The target is a DUF2218 domain-containing protein from Actinomycetes.

Target sequence: MPTTTLVTSVQLSKAEALEILSDALSASWVSDDPGEVTLALHDGVMLSIEVPKFGEDLPLTLDCHHRDPKVLEQVVNQVVSTLTGTLGWTIHIPL

Starting antibody Fv, with its heavy (HC) and light (LC) chains each numbered sequentially: VH: QVQLVQSGAEVKKPGSSVKVSCKASGYTFNSYAIHWVRQAPGQGLEWMGIIYISFGFPYYNQRFKGRVTITADESTSTAYMELSSLRSEDTAVYYCARSNFEIHAMDYWGQGTLVTVSS VL: DIVMTQTPLSLSVTPGQPASISCRSSQSLQFTEELSYLHWYLQKPGQSPQLLIYKASNRFSGVPDRFSGSGSGTDFTLKISRVEAEDVGVYYCMQVLKSPRTFGQGTKLEIK

Predicted structure:
Amino acid sequence: MPTTTLVTSVQLSKAEALEILSDALSASWVSDDPGEVTLALHDGVMLSIEVPKFGEDLPLTLDCHHRDPKVLEQVVNQVVSTLTGTLGWTIHIPL
Amino acid sequence: QVQLVQSGAEVKKPGSSVKVSCKASGYTFNSYAIHWVRQAPGQGLEWMGIIYISFGFPYYNQRFKGRVTITADESTSTAYMELSSLRSEDTAVYYCARSNFEIHAMDYWGQGTLVTVSS
Amino acid sequence: DIVMTQTPLSLSVTPGQPASISCRSSQSLQFTEELSYLHWYLQKPGQSPQLLIYKASNRFSGVPDRFSGSGSGTDFTLKISRVEAEDVGVYYCMQVLKSPRTFGQGTKLEIK
């Protein structure tokens, strides 16, 4: 399944990130389970909130998923625009 | 001891603005959000909006968009709610409440601030 | 917006008797069997609201065990096994699944 990872500039608990991202992206909660924190975005795109494997102090990453890579790209561009513009986050998409 | 202490009651004329303060103590202010909720006399609770202190990001109930401004000052651990273009139907008790992200609920509430708008 | 509908809007209960308050949402508040984004608050006369139950069934710290919450999807219930005089007030359900957060209209509990 097509996936885009967004590396953010911020350190937040997954619990706070769930709340702030739900508001900022007008998204619905899917799961607040610490192992599977997930939001439903527009057009069926799913966003998972992750912490990198080797560091509890590392910035959050956001994994966006959709079956259609064009839908995924369009929604990811909207996510990046909103998070950078509204929250002032720096977003990096690794190659 | 988590506490949220709000500013005192206010009487306002229609068309003016009010700014209610909510001073937090007993916890790390920027690790939580602050909600604002109002209650007209004899009526139920109405959610107005939230501010995520860590990023200074407010989010508003759409029905108040354009009239409500929610801010915070981290140096004084104080959140503010300003409501403009006041009408008589804005007469209400205004509450601030802390968002507990671990349970996703408002766990501590301020004492409330009565705002009376009289013509 | 998700509309929250409480029934009854008022009830009078003899001390020691049970009470039951219903809350229905216009949309499901559940995505999996374990997730219900509904809370219960109590506003005692002349006081600020206080949290009773979070995520449908979890009692907040200091809440007596005579209070219990249950339900899923669109239908939720708050029960008080034996009503005491201190339980008088207005009970509100609240959803936090989707913005704007919304409350039910409230249920006033009185002692008779």

Every structure and outcome here is a computed prediction, and none rests on a binding measurement.

Round 1 swaps HC Tyr52 to Glu, HC Ser54 to Lys and LC Tyr37 to Trp. In the starting design, the first reference, HC Tyr52 lies against target Glu19, Ile20 and Asp23, hydrogen bonding to Asp23 and the Glu19 backbone. HC Ser54 hydrogen bonds to target Glu16, while LC Tyr37 rests on target Trp29 and Asp32 and bonds to the latter's backbone.

The combination is predicted to be severely damaging and is discarded. No reliable bound arrangement emerges, so the cause can only be inferred. One suspect is HC Glu52, which replaces a well-packed ring with a negative charge beside acidic target side chains.

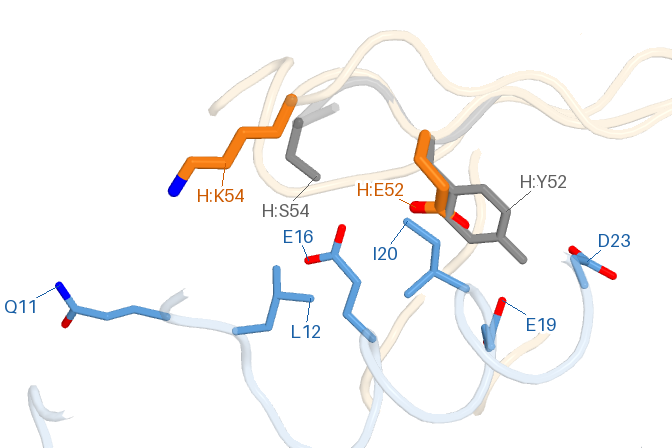
HC Tyr52 to Glu and HC Ser54 to Lys are overlaid on the reference pose near target Glu16, Glu19, Ile20 and Asp23, with old side chains gray, new ones orange and target residues blue. Throughout, dashed lines are the polar contacts of just the one model drawn; the text follows the consensus of the predictions, so the two can differ.

Round 2 changes HC Phe55 to Gln, LC Phe31 to Val and LC Val96 to Arg. HC Phe55 sits among target Val10, Leu12, Ile20 and Trp89. LC Phe31 touches target Val30, and LC Val96 touches target Trp29.

These swaps are expected to enhance affinity greatly, and the variant becomes the reference. HC Gln55 stays against target Leu12 and Ile20 and adds a hydrogen bond to Trp89. LC Val31 fits against target Trp29, Val30 and Val37. LC Arg96 still touches target Trp29, but also forms a salt bridge with Glu19 and a hydrogen bond to Ser22. Elsewhere, HC Ser99 loses its bond to target Glu19, and LC Leu35 leaves target Ser31. Arginine plausibly suits this spot because its long side chain can lie along an aromatic ring while its charged tip reaches an acid, though no single swap can take the credit.

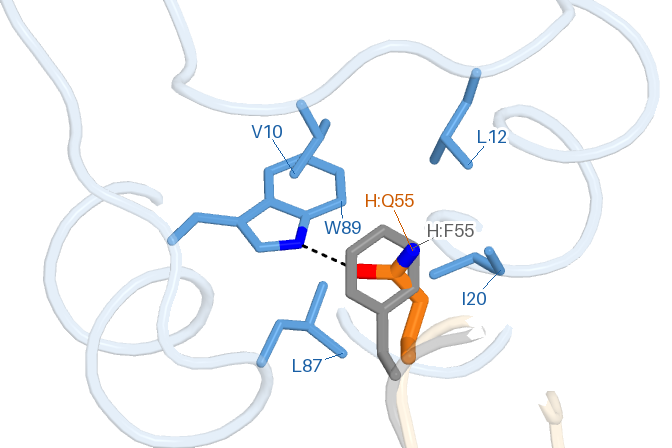
HC Phe55 to Gln is shown among target Val10, Leu12, Ile20, Leu87 and Trp89.

Round 3 combines HC Tyr52 to Pro, HC Ser54 to Gly and LC Arg96 to Thr. The two HC residues, both in CDR-H2, hydrogen bond along the target helix carrying Glu16, Glu19 and Asp23. LC Arg96, in CDR-L3, engages target Glu19, Ser22 and Trp29.

Binding is predicted to weaken sharply, so the reference stands. The antibody cannot be placed on the target with confidence. Proline and glycine lack the hydroxyls that bonded to the helix and may also alter the loop's shape, while threonine cannot supply a salt bridge. Any of these could contribute.

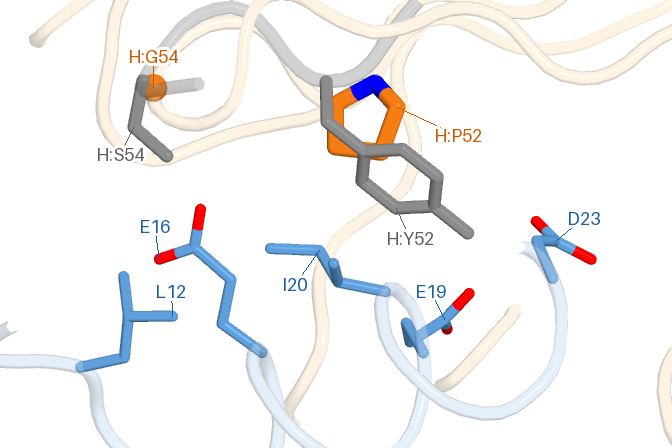
HC Tyr52 to Pro and HC Ser54 to Gly are superimposed on the reference pose beside target Glu16, Glu19, Ile20 and Asp23.

In round 4 the swaps are HC Gln55 to Asp, HC Phe57 to Tyr and LC Arg101 to Tyr. HC Gln55 contacts target Leu12, Ile20 and Trp89, and HC Phe57 covers target Asp23, Ala24, Thr86 and Leu87. LC Arg101 forms salt bridges with target Glu19 and Asp23.

This set is expected to reduce affinity greatly and is dropped. With no dependable pose to inspect, charge offers a possible explanation: facing an acidic surface, the binder loses a positive group and gains a negative one. Aspartate may also be costly to bury beside nonpolar side chains.

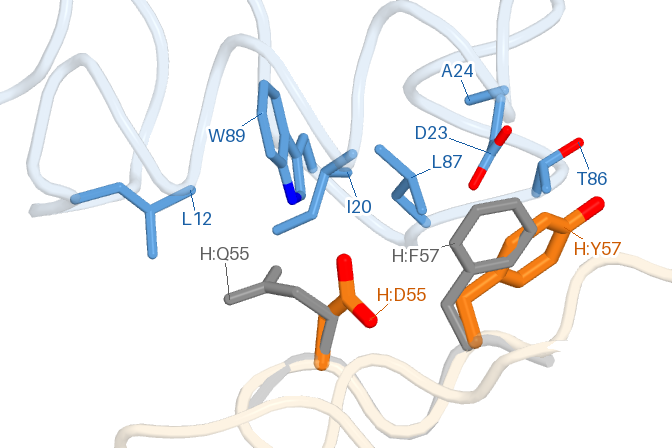
HC Phe57 to Tyr and HC Gln55 to Asp are laid over the reference pose, with target Ile20, Asp23, Ala24, Thr86, Leu87 and Trp89 nearby.

Round 5 tries HC Tyr52 to Met, HC Phe101 to Leu and LC Arg96 to Asn. HC Tyr52 spans target Glu19, Ile20 and Asp23, and HC Phe101 in CDR-H3 lies over Ala15, Glu16 and Glu19 of the same helix. LC Arg96 pairs with target Glu19 and reaches Ser22 and Trp29.

The result is predicted to be very damaging, leaving the reference in place. The modelled complex is too uncertain to yield contacts. Methionine and leucine remain hydrophobic, but that may not make up for flat rings and the tyrosine hydroxyl, particularly when the arginine's charge goes too.

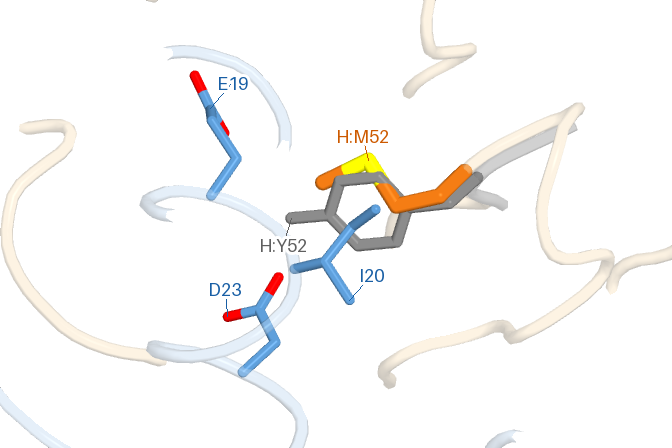
HC Tyr52 to Met is overlaid on the reference pose next to target Glu19, Ile20 and Asp23.

Round 6 makes a single swap in CDR-H3, HC Glu102 to Tyr. The glutamate only grazes target Ser13 and Ala15.

The swap is predicted to weaken binding and is not kept. The tyrosine settles against target Ala15, and LC Arg96 loses its hydrogen bond to target Ser22. These small shifts do not clearly explain the result, but they show that a new contact need not bring a predicted gain.

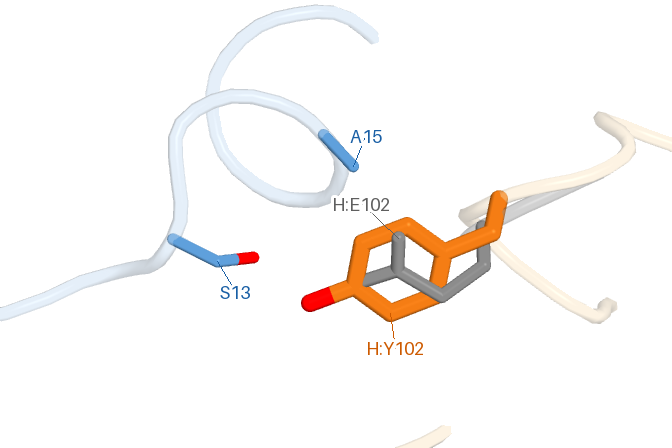
HC Glu102 to Tyr appears beside target Ser13 and Ala15.

Round 7 brings together HC His104 to Thr, LC Val31 to Tyr and LC Arg101 to His. HC His104 touches target Ala15, Glu19 and Trp29 and hydrogen bonds to Glu19. LC Val31 nestles against target Trp29, Val30 and Val37, and LC Arg101 pairs with target Glu19 and Asp23.

A large reduction in affinity is expected, and the reference is retained. No trustworthy pose is found. Threonine may be too short to reach target Glu19, tyrosine may crowd the space valine fills, and a mostly neutral histidine is probably a poor substitute for arginine.

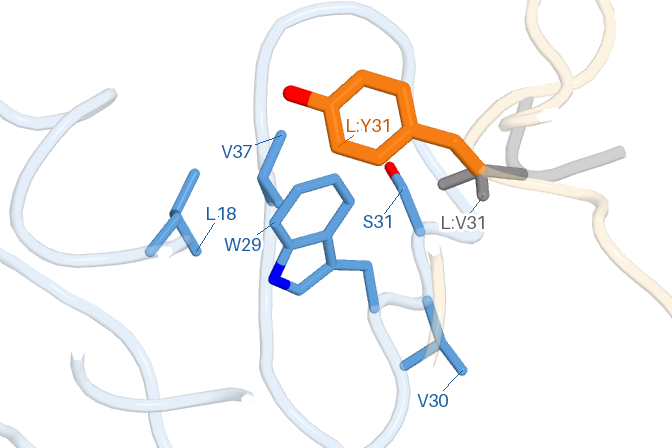
LC Val31 to Tyr is shown with target Leu18, Trp29, Val30, Ser31 and Val37.

Round 8 swaps HC Phe101 to Met, LC Arg96 to Thr and LC Ser99 to Lys. HC Phe101 covers target Ala15, Glu16 and Glu19, LC Arg96 engages target Glu19, Ser22 and Trp29, and LC Ser99 just brushes target Asp23.

Together they are predicted to be damaging, and none is carried forward. HC Met101 keeps target Glu16 and Glu19 but not Ala15, and LC Thr96 hardly reaches target Trp29. LC Lys99 hydrogen bonds to target Ser22 and forms a salt bridge with Asp23. HC Ser99 regains its bond to target Glu19, while HC Ser54 loses its bond to target Glu16 and HC Gln55 leaves target Leu12. The lysine may partly replace the missing charge, which could be why the loss is milder than in rounds 3 and 5.

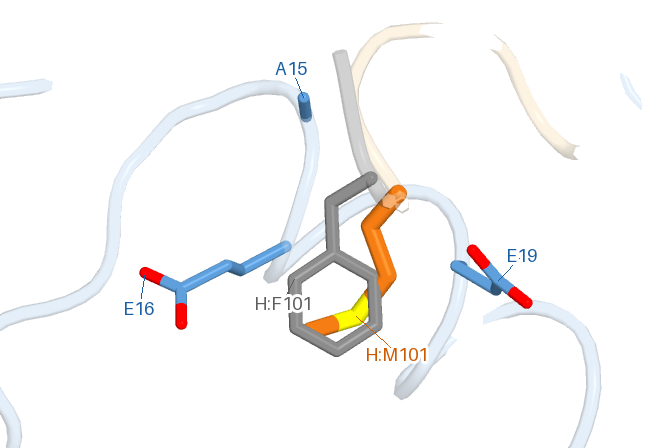
HC Phe101 to Met is drawn against target Ala15, Glu16 and Glu19.

Round 9 changes LC Tyr37 to Leu in CDR-L1. In the current reference, this tyrosine rests on target Trp29.

The swap is predicted to be advantageous, and this variant becomes the reference. Leucine keeps the contact with target Trp29. LC Val31 gains a backbone hydrogen bond to target Ser31 and LC Arg96 adds a salt bridge with target Asp23, although HC Gln55 slips off target Leu12. The benefit may be indirect, with a smaller nonpolar side chain letting its neighbors sit more closely on the target.

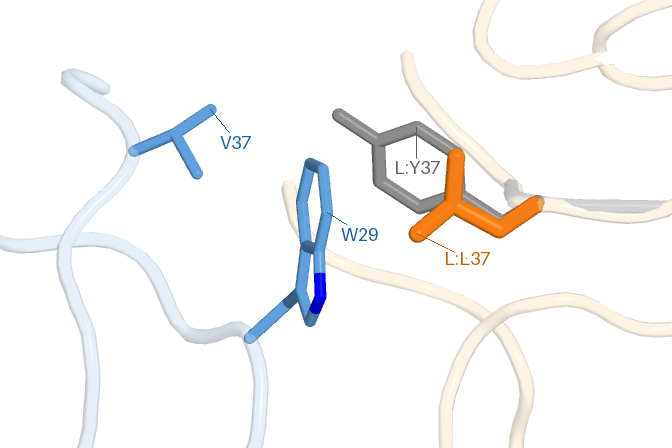
LC Tyr37 to Leu is shown near target Trp29 and Val37.

Round 10 tests HC Ser31 to Asp, at a CDR-H1 position with no persistent target contact.

It is predicted to be tolerated, with no gain to displace the reference. The aspartate makes no lasting contact either, so its charge probably lies too far from the target's acids to matter.

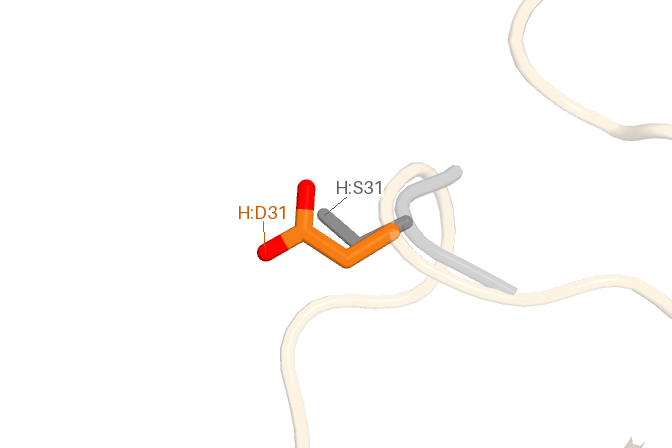
HC Ser31 to Asp is shown with no target residue close enough to draw.

Round 11 swaps LC Lys98 to Tyr in CDR-L3, where the lysine makes only glancing contact with target Ser28.

Expected affinity stays about level, and the reference holds. The tyrosine finds no steady partner. HC Gln55 leaves target Ile20, and the hydrogen bonds from LC Val31 to target Ser31 and from LC Arg96 to target Ser22 disappear, which suggests that these contacts are not decisive.

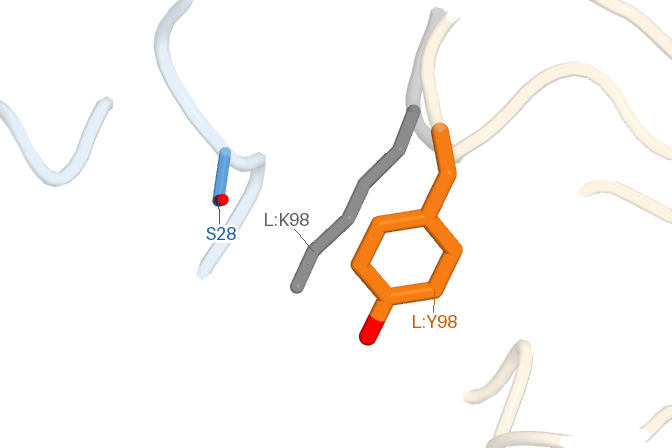
LC Lys98 to Tyr appears next to target Ser28.

Round 12 turns to its neighbor, changing LC Leu97 to Val. The leucine leans on target Trp29.

This is predicted neither to strengthen nor to weaken binding appreciably, so leucine stays. LC Val97 forms a backbone-to-backbone hydrogen bond with target Trp29, as LC Val31 does with target Ser31, and LC Arg101 picks up a salt bridge with target Glu19. These additions may simply offset reduced side-chain packing.

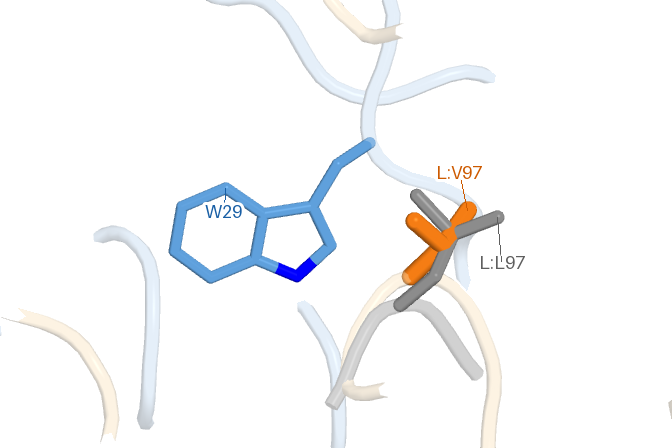
LC Leu97 to Val is shown beside target Trp29.

Round 13 swaps LC Leu97 to Pro, again replacing a side chain that lies on target Trp29.

Proline is also predicted to be tolerated, and the reference is unchanged. Its ring touches target Trp29, and LC Val31 and LC Arg101 gain the same contacts as in round 12. The position appears to accept several nonpolar shapes.

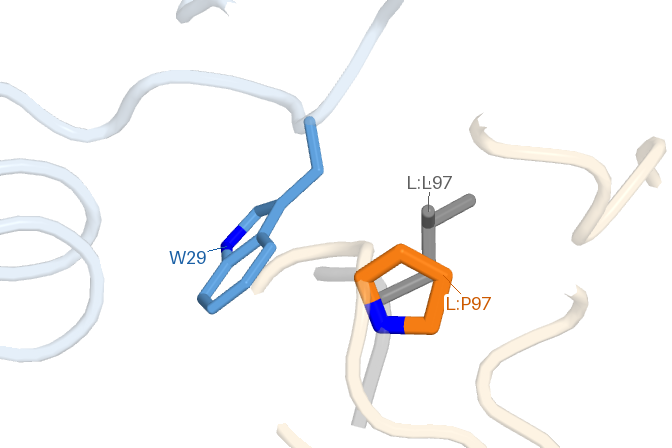
LC Leu97 to Pro is drawn with target Trp29.

Round 14 tries LC Thr32 to Asn in CDR-L1, where the threonine sits against target Ser31.

Little change in affinity is expected, and the swap is not adopted. Asparagine keeps that contact, so either small polar residue seems to serve. Meanwhile HC Gln55 trades target Ile20 for Leu12, HC Phe57 leaves target Asp23, and LC Val31 loses its backbone bond to target Ser31.

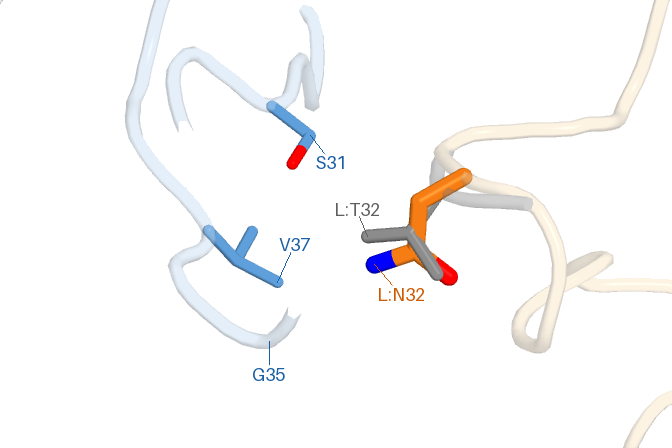
LC Thr32 to Asn appears with target Ser31, Gly35 and Val37.

Round 15 changes HC Tyr59 to Asn in CDR-H2. The tyrosine lies against target Asp23.

The predicted effect is neutral, and the reference remains. Asparagine still touches target Asp23, suggesting that a ring is optional here. LC Val31 loses its bond to target Ser31, and LC Arg96 its links to target Ser22 and Asp23, without evident cost.

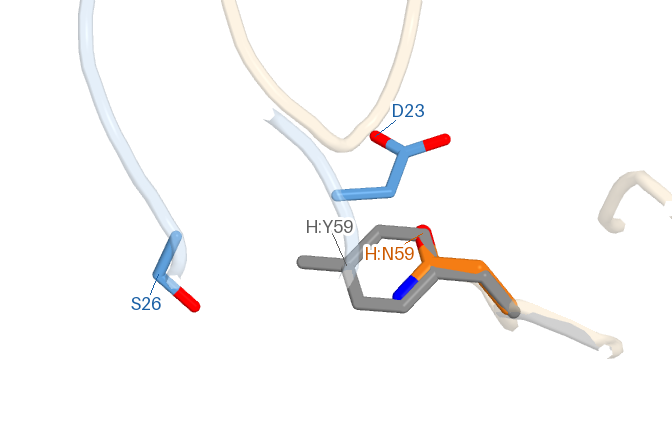
HC Tyr59 to Asn is shown near target Asp23 and Ser26.

The best design overall is the round 9 variant, carrying HC Phe55 to Gln, LC Phe31 to Val, LC Tyr37 to Leu and LC Val96 to Arg. Its interface is modelled with confidence, and it is predicted to bind far more strongly than the start.

Final sequence: VH: QVQLVQSGAEVKKPGSSVKVSCKASGYTFNSYAIHWVRQAPGQGLEWMGIIYISQGFPYYNQRFKGRVTITADESTSTAYMELSSLRSEDTAVYYCARSNFEIHAMDYWGQGTLVTVSS VL: DIVMTQTPLSLSVTPGQPASISCRSSQSLQVTEELSLLHWYLQKPGQSPQLLIYKASNRFSGVPDRFSGSGSGTDFTLKISRVEAEDVGVYYCMQRLKSPRTFGQGTKLEIK

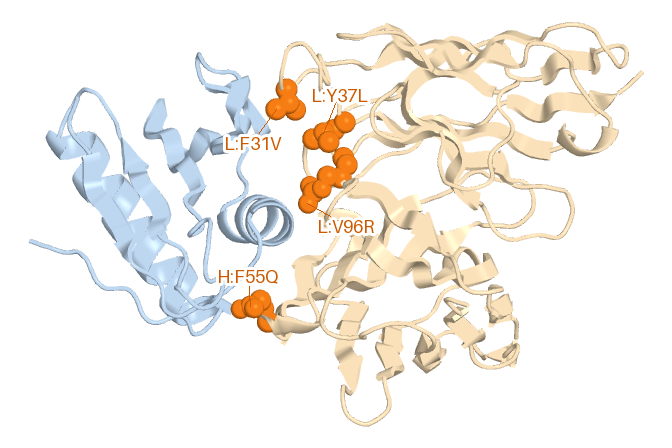
The whole final complex is shown with the target pale blue, the binder pale orange and the side chains that differ from the start as orange spheres.

Against this target, the predictions favor positive charge and hydrogen bond donors facing the acidic helix that bears Glu16, Glu19 and Asp23. LC Arg96 and LC Arg101 supply the charge, while HC Tyr52, HC Ser54 and HC His104 supply hydrogen bonds. HC Phe57 and HC Phe101 add aromatic packing, and HC Gln55 offers a neutral polar group to target Trp89. Around target Trp29, compact nonpolar side chains are favored at LC 31 and LC 37, though only the leucine's benefit is isolated.

HC 31, HC 59, LC 32, LC 97 and LC 98 accept the swaps tried with little predicted effect. The predictions disfavor tyrosine at HC 102, along with combinations that remove either arginine, replace the rings at HC 52, HC 101 or HC 104, or put acids at HC 52 or HC 55. Because those swaps come in groups, their individual costs remain uncertain.